The antibody Fv covered a patch of strands and loops on a lipocalin-like domain-containing protein from unclassified Desulfobacterales, where acidic and basic side chains flanked exposed hydrophobic ones. All structures and changes in binding were computed, and none was checked by experiment.

Target: MKTFKIALFLVLMTILQTGCGTMNNAPGGNVPEDIRRVFVGMWEGEYVDHEGNLLRTWMQNRSEDGTYTIVFFHHTEEGIYKSTQKGKWWIDRHRFYEIAPDVMEEPEIYRFEILSENEIRFRSIVKDYEFIDRRIQDCHDVETI

Starting design: VH: QVQLLESGAVLARPGTSVKISCKASGFTISNYSIHWVKQRPGQGLEWIGGNSEDNGELMYDPKFQGRVTITADTSTSTVFMELSSLRSEDTAVYYCARLNKGRFKYWGQGTLVTVSS VL: DIQMTQSPSSLSASVGDRVTITCKASQDISERLSWYQQKPEKAPKSLIYYADILEDGVPSRFSGSGSGTDYTLTISSLQPEDFATYYCLQSLSTPYTFGGGTKVEIK

Co-folded model of the target and the binder:
Amino acid sequence: MKTFKIALFLVLMTILQTGCGTMNNAPGGNVPEDIRRVFVGMWEGEYVDHEGNLLRTWMQNRSEDGTYTIVFFHHTEEGIYKSTQKGKWWIDRHRFYEIAPDVMEEPEIYRFEILSENEIRFRSIVKDYEFIDRRIQDCHDVETI
Amino acid sequence: QVQLLESGAVLARPGTSVKISCKASGFTISNYSIHWVKQRPGQGLEWIGGNSEDNGELMYDPKFQGRVTITADTSTSTVFMELSSLRSEDTAVYYCARLNKGRFKYWGQGTLVTVSS
Amino acid sequence: DIQMTQSPSSLSASVGDRVTITCKASQDISERLSWYQQKPEKAPKSLIYYADILEDGVPSRFSGSGSGTDYTLTISSLQPEDFATYYCLQSLSTPYTFGGGTKVEIK
Repeated sequence: MKTFKIALFLVLMTILQTGCGTMNNAPGGNVPEDIRRVFVGMWEGEYVDHEGNLLRTWMQNRSEDGTYTIVFFHHTEEGIYKSTQKGKWWIDRHRFYEIAPDVMEEPEIYRFEILSENEIRFRSIVKDYEFIDRRIQDCHDVETI
Repeated sequence: QVQLLESGAVLARPGTSVKISCKASGFTISNYSIHWVKQRPGQGLEWIGGNSEDNGELMYDPKFQGRVTITADTSTSTVFMELSSLRSEDTAVYYCARLNKGRFKYWGQGTLVTVSS
Repeated sequence: DIQMTQSPSSLSASVGDRVTITCKASQDISERLSWYQQKPEKAPKSLIYYADILEDGVPSRFSGSGSGTDYTLTISSLQPEDFATYYCLQSLSTPYTFGGGTKVEIK
């Protein structure tokens, strides 16, 4: 919960377009592995408050082995600040889980809707908010951004 | 380790007030949602109120509205519940509990309030 | 207000029995349901939240299921330490409401 209360904001991410890496091509034939594979890869997203202010953006890599790295760009009155979280992610039935032990007491849990192979909607199980991750085709290290 | 430690048992007269404390350790109380739950002797659990996980606003069961006040002192990491105009049906154990993702994961040991006739 | 009807109010069972406890909500609560175990003179202990997520340290013989209005706690093979009173809680909307409880007693 603490990470979702950090005031921050928006940076246009520098995205180098190179075709590399493998992606799940489609949410699939109702095999759990096929569904899970949709979540693997490079993703970006943003969060905008009720007043239309962009509070943060992110880029993340979800690895096949169940690890992830996410870089947030937080917009505050004092400027744009970067933070990085690392942890584990997994799918259990219709829910997405993630835990970054340095900043979370317990996993964050989302319902999800696969909109396409390149867009996944996530909804908090606690708060009335949602976001969309959009797939990035560029294969760069998230931490170098 | 998260802990919630409540104040000791209270004997009170009808029509008076009681203020119960819940001292938190292992977390920052302003970042979390602390609620109160009543249990009469031999009876089930009844939610009283607490602050919202979403926006922090205080919420009360209407049955207690106007008689219950929940406050916090962040400098002592303590949440308080004050119940006024005590009645015999207020004789109960009162628990504080921390709400996480819609469930009470951590509980105080309970405070027995006895309202004598 | 959302009413939670928990059944049975009590049951007698033997060690090794499969035990099933149900809670029915007066309206759809979208899996915002948690289960608690309470032993005499003790605070309740959280077992399951969001209908079917097991708390850390809770034995795998406990499981939850359900959606909409109908929810179930199952103990697959009852153990001596499981004799207690069990409660469900809906936390979709205030006032949050507990079920009436189920006392599980030794046969």

Numbering ran sequentially along each chain, and residues without a heavy-chain or light-chain label belong to the target. Each step was compared with the incumbent, the best design so far.

## Step 1: Heavy-chain Lys101Val

Heavy-chain Lys101, in CDR-H3, formed salt bridges with Glu106 and Glu108 and lay against Val126. Introducing Lys101Val greatly decreased predicted affinity. No reliable pose emerged, perhaps because valine was too short and nonpolar to engage the glutamates.

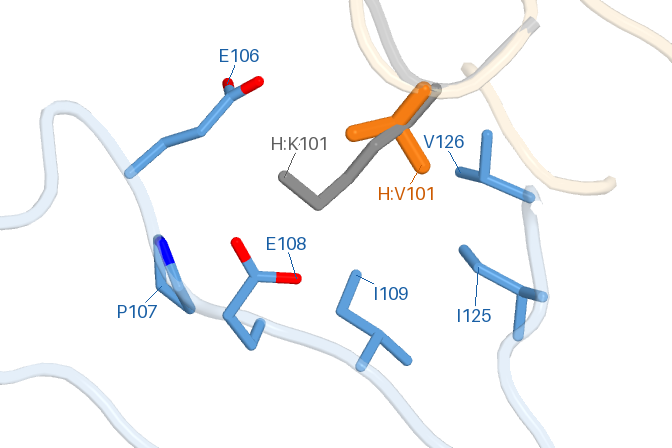
Heavy-chain Lys101Val laid onto the earlier pose near Glu106, Glu108 and Val126, with the old side chain gray, the new one orange and target residues blue. These views use one predicted model apiece and draw its polar contacts as dashes; only those that persist from model to model count as bonds in the text.

## Step 2: Heavy-chain Glu53Arg

Heavy-chain Glu53, in CDR-H2, rested against Val126. In the Glu53Arg variant, predicted recognition was poorer. The complex could not be modelled confidently, though repulsion from Lys127 was a possible cause.

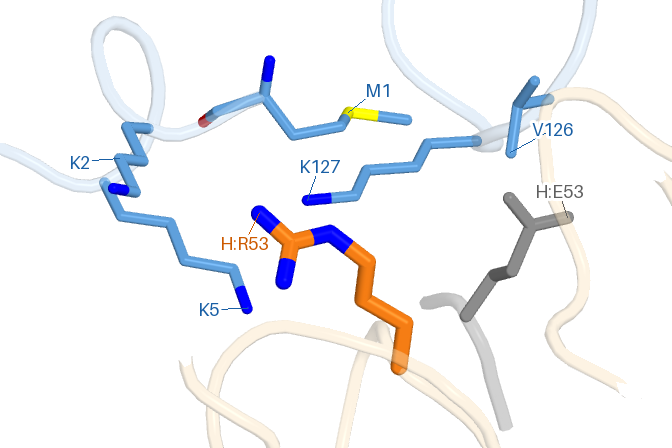
Heavy-chain Glu53Arg laid onto the earlier pose near Val126 and Lys127.

## Step 3: Light-chain Ser30Asp

Light-chain Ser30, in CDR-L1, had no lasting target contact. The predicted effect of Ser30Asp was stronger binding, and the edit was kept. Aspartate formed a salt bridge with Arg111, apparently putting an idle position to use.

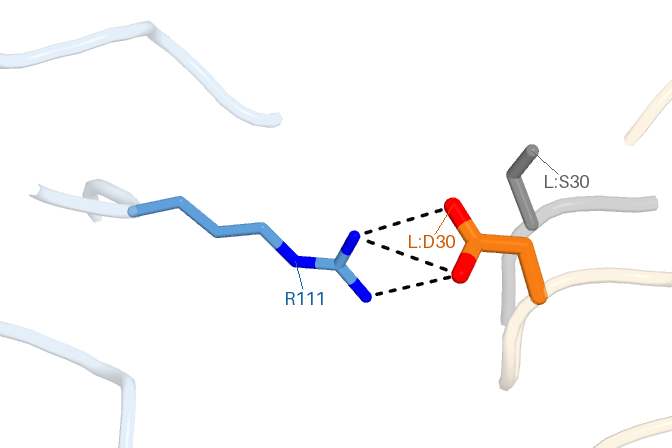
Light-chain Ser30Asp with Arg111.

## Step 4: Heavy-chain Lys101Pro

Besides pairing with the glutamates, heavy-chain Lys101 hydrogen-bonded to the Pro107 backbone in the incumbent. With Lys101Pro, the binder was predicted to grip far worse. No dependable pose was found. Proline could not donate hydrogen bonds and may also have distorted the loop.

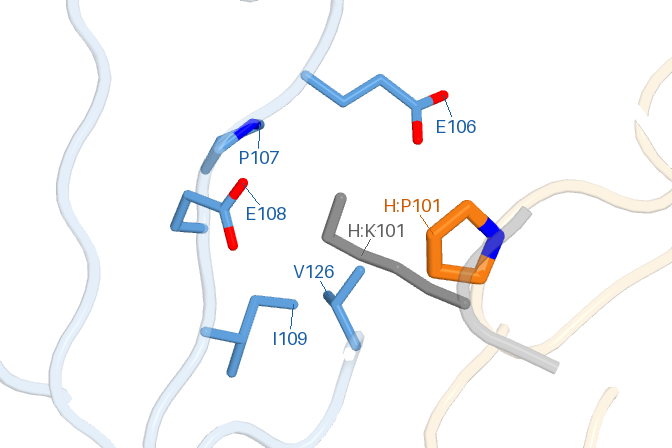
Heavy-chain Lys101Pro with Glu106, Pro107 and Glu108.

## Step 5: Light-chain Asp52Gln

Light-chain Asp52, in CDR-L2, formed salt bridges with Arg93 and Arg95. For Asp52Gln, the computed verdict was impairment. Glutamine only grazed Asp92, Arg93 and Tyr97, and light-chain Glu31 and Tyr50 also lost contacts, suggesting that the charge had anchored this region.

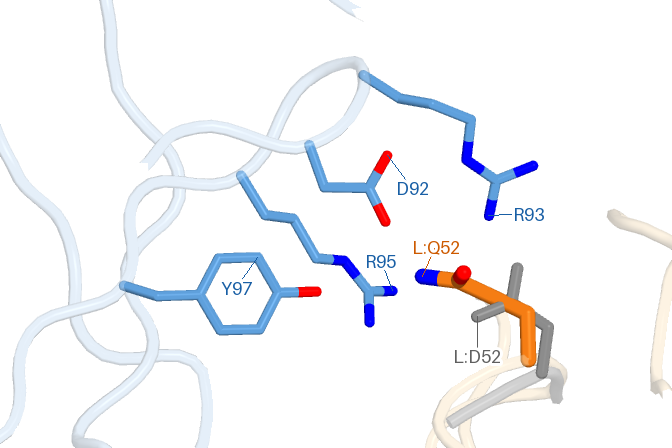
Light-chain Asp52Gln with Asp92, Arg93, Arg95 and Tyr97.

## Step 6: Light-chain Glu31Gln and Asp52Glu

Light-chain Glu31 hydrogen-bonded to His94 and paired with Arg95 and Arg111, while Asp52 paired with Arg93 and Arg95. Introducing Glu31Gln and Asp52Glu decreased predicted affinity. Light-chain Glu52 preserved the salt bridges, but Gln31 only hydrogen-bonded to Arg95, and Ile53 left Tyr97. Either the lost charge or the longer acid could have been responsible.

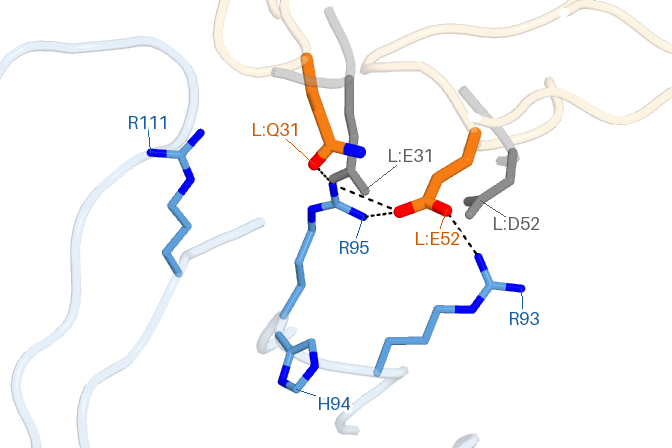
Light-chain Glu31Gln and Asp52Glu with Arg93, His94, Arg95 and Arg111.

## Step 7: Heavy-chain Asp54Pro and Lys101Val

Heavy-chain Asp54 touched Lys127 and hydrogen-bonded to the Asp128 backbone, while Lys101 engaged Glu106, Pro107 and Glu108. In the Asp54Pro and Lys101Val variant, predicted recognition was far poorer, and the pose was uncertain. Valine alone had been similarly damaging, so little could be learned about the proline.

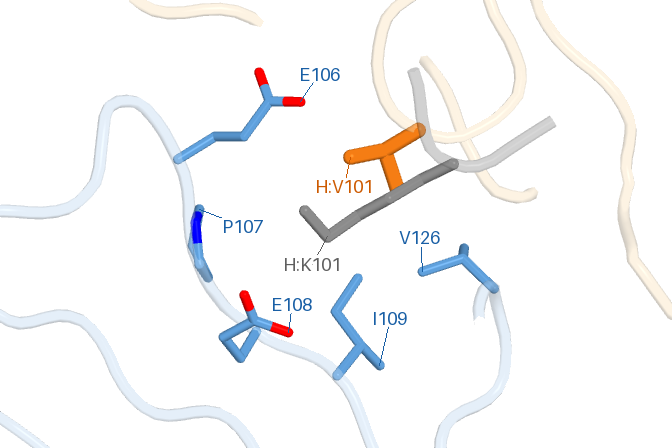
Heavy-chain Lys101Val with Glu106, Glu108 and Val126.

## Step 8: Heavy-chain Lys101Gln and light-chain Tyr50Phe

Heavy-chain Lys101 held its glutamate partners, and light-chain Tyr50 lay against Arg95 and Ile125. The predicted effect of Lys101Gln with Tyr50Phe was stronger binding, and both were carried forward. Glutamine hydrogen-bonded to Glu106 and the backbones of Pro107 and Ile109, and nestled against Ile109, Ile125 and Val126. Phenylalanine added contact with Arg111. An amide, both donor and acceptor, plausibly suited the exposed backbone, although this step could not separate the edits.

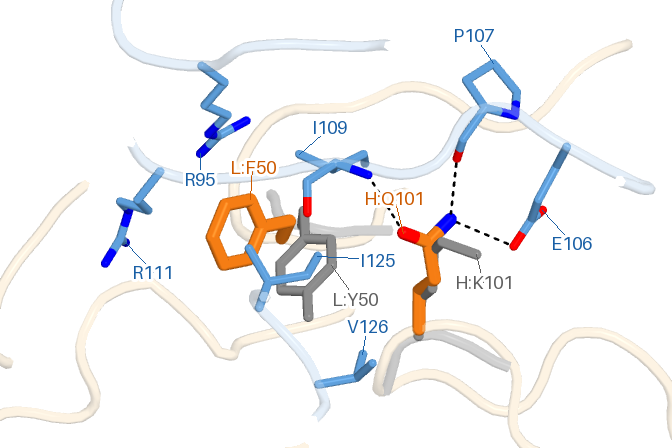
Heavy-chain Lys101Gln and light-chain Tyr50Phe with Arg95, Glu106, Pro107, Ile109, Arg111 and Ile125.

## Step 9: Heavy-chain Gln101Phe and light-chain Phe50Leu

Heavy-chain Gln101 bonded to Glu106, Pro107 and Ile109, while light-chain Phe50 touched Arg95, Arg111 and Ile125. With Gln101Phe and Phe50Leu, the binder was predicted to grip far worse. Phenylalanine met Ile109 and Val126 without hydrogen bonds, and leucine no longer packed against the arginines. Either loss might have mattered.

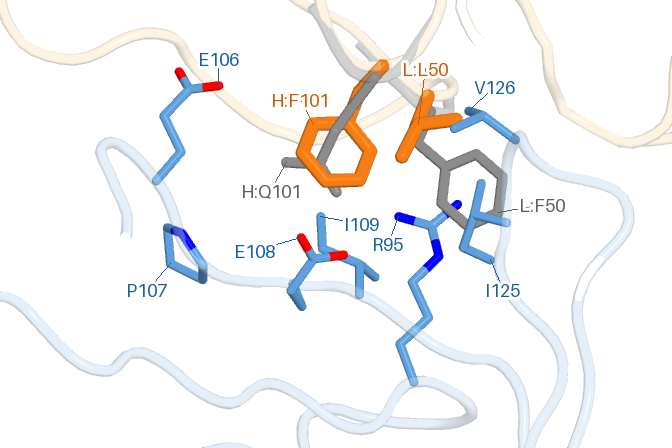
Heavy-chain Gln101Phe and light-chain Phe50Leu with Arg95, Ile109, Ile125 and Val126.

## Step 10: Light-chain Leu92Tyr

Light-chain Leu92, in CDR-L3, made no persistent target contact. For Leu92Tyr, the computed verdict was essentially no change, and the incumbent stood. Tyrosine likewise found no partner, presumably lying out of reach.

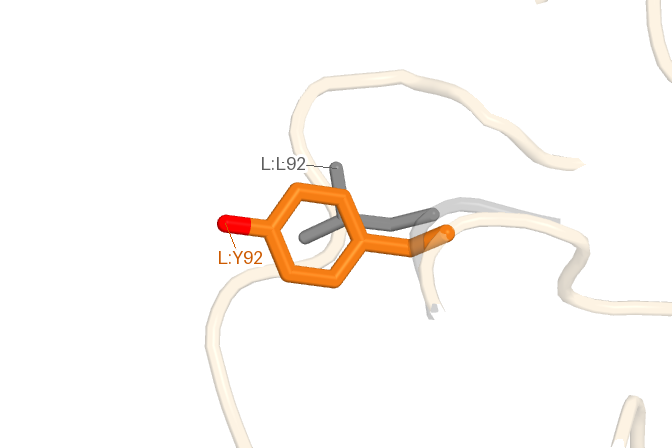
Light-chain Leu92Tyr, with no target residue close enough to draw.

## Step 11: Heavy-chain Asp54Gln

Heavy-chain Asp54 touched Lys127 and bonded to the Asp128 backbone. Introducing Asp54Gln left predicted affinity about unchanged, and it was not retained. Glutamine lay against both residues without the hydrogen bond, which therefore seemed dispensable.

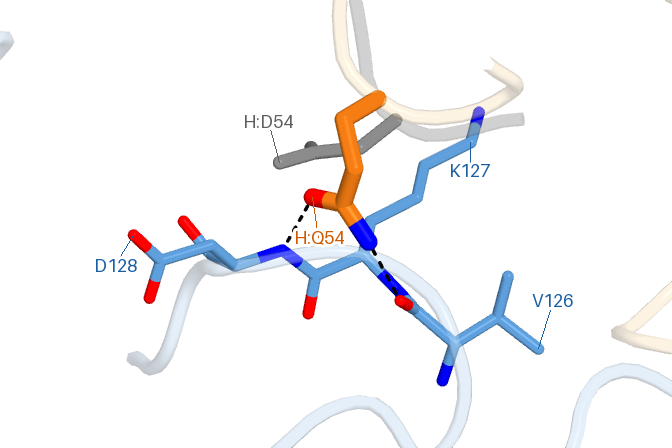
Heavy-chain Asp54Gln with Lys127 and Asp128.

## Step 12: Heavy-chain Gln101Leu

Heavy-chain Gln101 combined its hydrogen bonds with packing against Ile109, Ile125 and Val126. In the Gln101Leu variant, predicted recognition was far poorer. No credible pose remained. Since leucine is similar in size, the missing polar group was the likely cause.

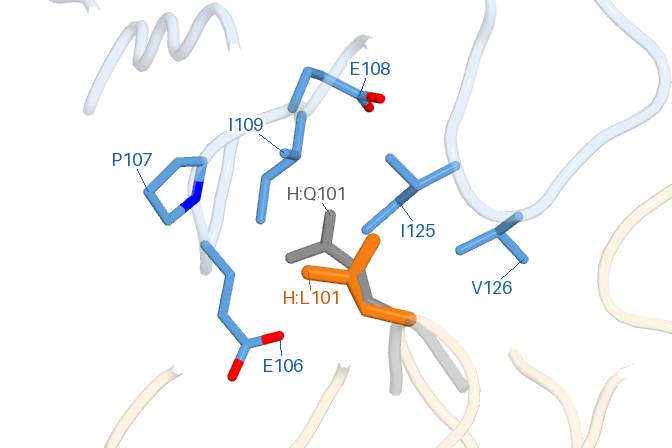
Heavy-chain Gln101Leu with Glu106, Pro107, Ile109, Ile125 and Val126.

## Step 13: Heavy-chain Asp54Gln and light-chain Phe50Tyr

Heavy-chain Asp54 contacted Lys127 and Asp128, and light-chain Phe50 contacted Arg95, Arg111 and Ile125. With Asp54Gln and Phe50Tyr, predicted binding became neither clearly stronger nor weaker, so the incumbent remained. Glutamine hydrogen-bonded to the Val126 backbone, and tyrosine to Arg111. As Asp54Gln alone had been neutral, either ring appeared adequate, implying that heavy-chain Gln101 had supplied most of the gain in step 8.

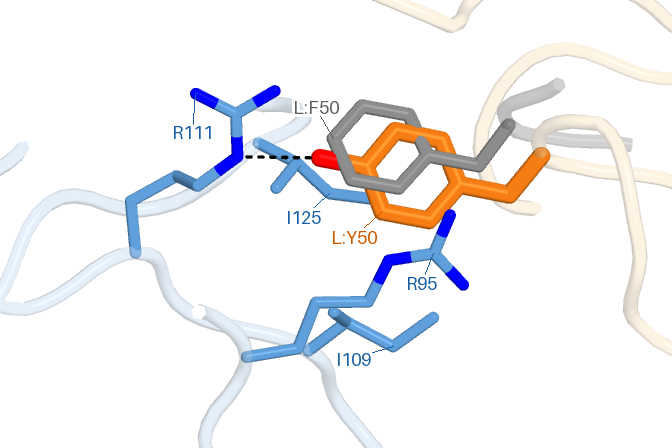
Light-chain Phe50Tyr with Arg95, Ile109, Arg111 and Ile125.

## Step 14: Light-chain Glu31Gln and Arg32Phe

Light-chain Glu31 paired with Arg95 and Arg111, while Arg32 bonded to the Ile125 backbone and sat near the like-charged Arg111. With Glu31Gln and Arg32Phe, the binder was predicted to grip better, and both were adopted. The pose shifted, leaving glutamine scarcely touching Arg95 and phenylalanine against Lys127. Light-chain Tyr49 and Ile53 gained contact with Ile125 and Ile109, respectively, while heavy-chain Asp54 left Lys127. Relief of repulsion and new packing may have outweighed the lost salt bridges, but neither edit was tested alone.

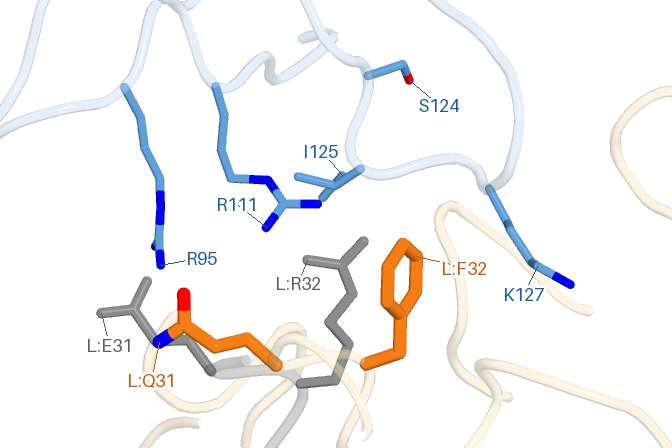
Light-chain Glu31Gln and Arg32Phe with Arg95, Arg111, Ile125 and Lys127.

## Step 15: Light-chain Leu92Tyr

Light-chain Leu92 now touched Lys127 and hydrogen-bonded to it through the backbone. For Leu92Tyr, the computed verdict was improvement, giving a new incumbent. Tyrosine made the same contacts, so these did not explain the gain by themselves. Its ring may have covered the lysine better, an opportunity absent in step 10.

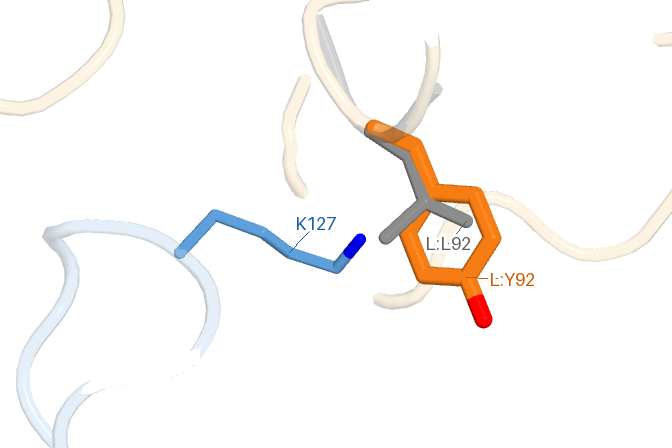
Light-chain Leu92Tyr with Lys127.

## Step 16: Heavy-chain Arg98Ala and Arg103Lys

Heavy-chain Arg98 and Arg103 formed salt bridges with Glu105 and Glu106, respectively. Introducing Arg98Ala and Arg103Lys decreased predicted affinity. Lysine kept its salt bridge, but alanine made no stable contact, the pose moved, and heavy-chain Gln101 lost its bond to Glu106. Losing the Glu105 pairing was a plausible cause, though it was not isolated.

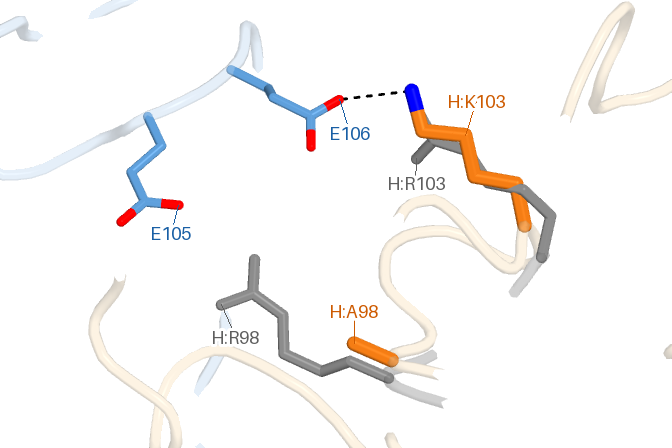
Heavy-chain Arg98Ala and Arg103Lys with Glu105 and Glu106.

## Step 17: Heavy-chain Tyr106Lys

Heavy-chain Tyr106 only brushed Glu105. In the Tyr106Lys variant, predicted recognition was essentially intact, and the incumbent stayed. The pose shifted, but lysine found no regular partner, so its charge apparently added nothing.

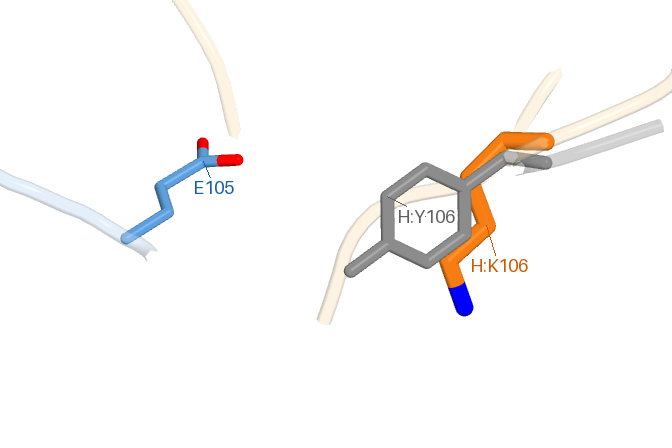
Heavy-chain Tyr106Lys with Glu105.

## What the predictions favored

The best design came from step 15 and carried heavy-chain Lys101Gln with light-chain Ser30Asp, Glu31Gln, Arg32Phe, Tyr50Phe and Leu92Tyr. Its interface was modelled confidently, and its predicted binding was far better than at the start.

Final design: VH: QVQLLESGAVLARPGTSVKISCKASGFTISNYSIHWVKQRPGQGLEWIGGNSEDNGELMYDPKFQGRVTITADTSTSTVFMELSSLRSEDTAVYYCARLNQGRFKYWGQGTLVTVSS VL: DIQMTQSPSSLSASVGDRVTITCKASQDIDQFLSWYQQKPEKAPKSLIYFADILEDGVPSRFSGSGSGTDYTLTISSLQPEDFATYYCLQSYSTPYTFGGGTKVEIK

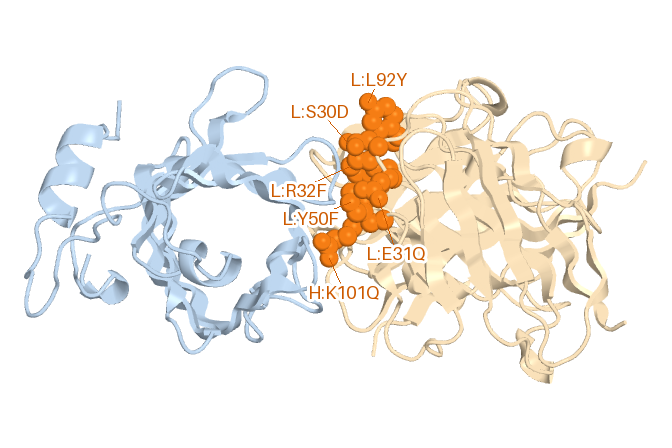
The final complex, with the target pale blue, the binder pale orange and side chains differing from the start as orange spheres.

At the center, the predictions favored a long polar side chain at heavy-chain position 101, preferably glutamine, bonding to Glu106 and the Pro107 and Ile109 backbone. Around it, they favored complementary charges: basic heavy-chain residues 98, 103 and 105 facing Glu105 and Glu106, and light-chain aspartates 30 and 52 facing Arg111 and Arg95. Aromatic rings suited light-chain position 50, against Arg95 and Ile125, and, in the later pose, positions 32 and 92, against Lys127. Heavy-chain Tyr32 and light-chain Tyr49 and Ile53 contributed further contacts but were never varied.

The predictions argued most strongly against nonpolar residues or proline at heavy-chain position 101, despite its hydrophobic neighbors. They also disfavored arginine at heavy-chain position 53, glutamine at light-chain position 52 and, less certainly, removing the charge at heavy-chain position 98.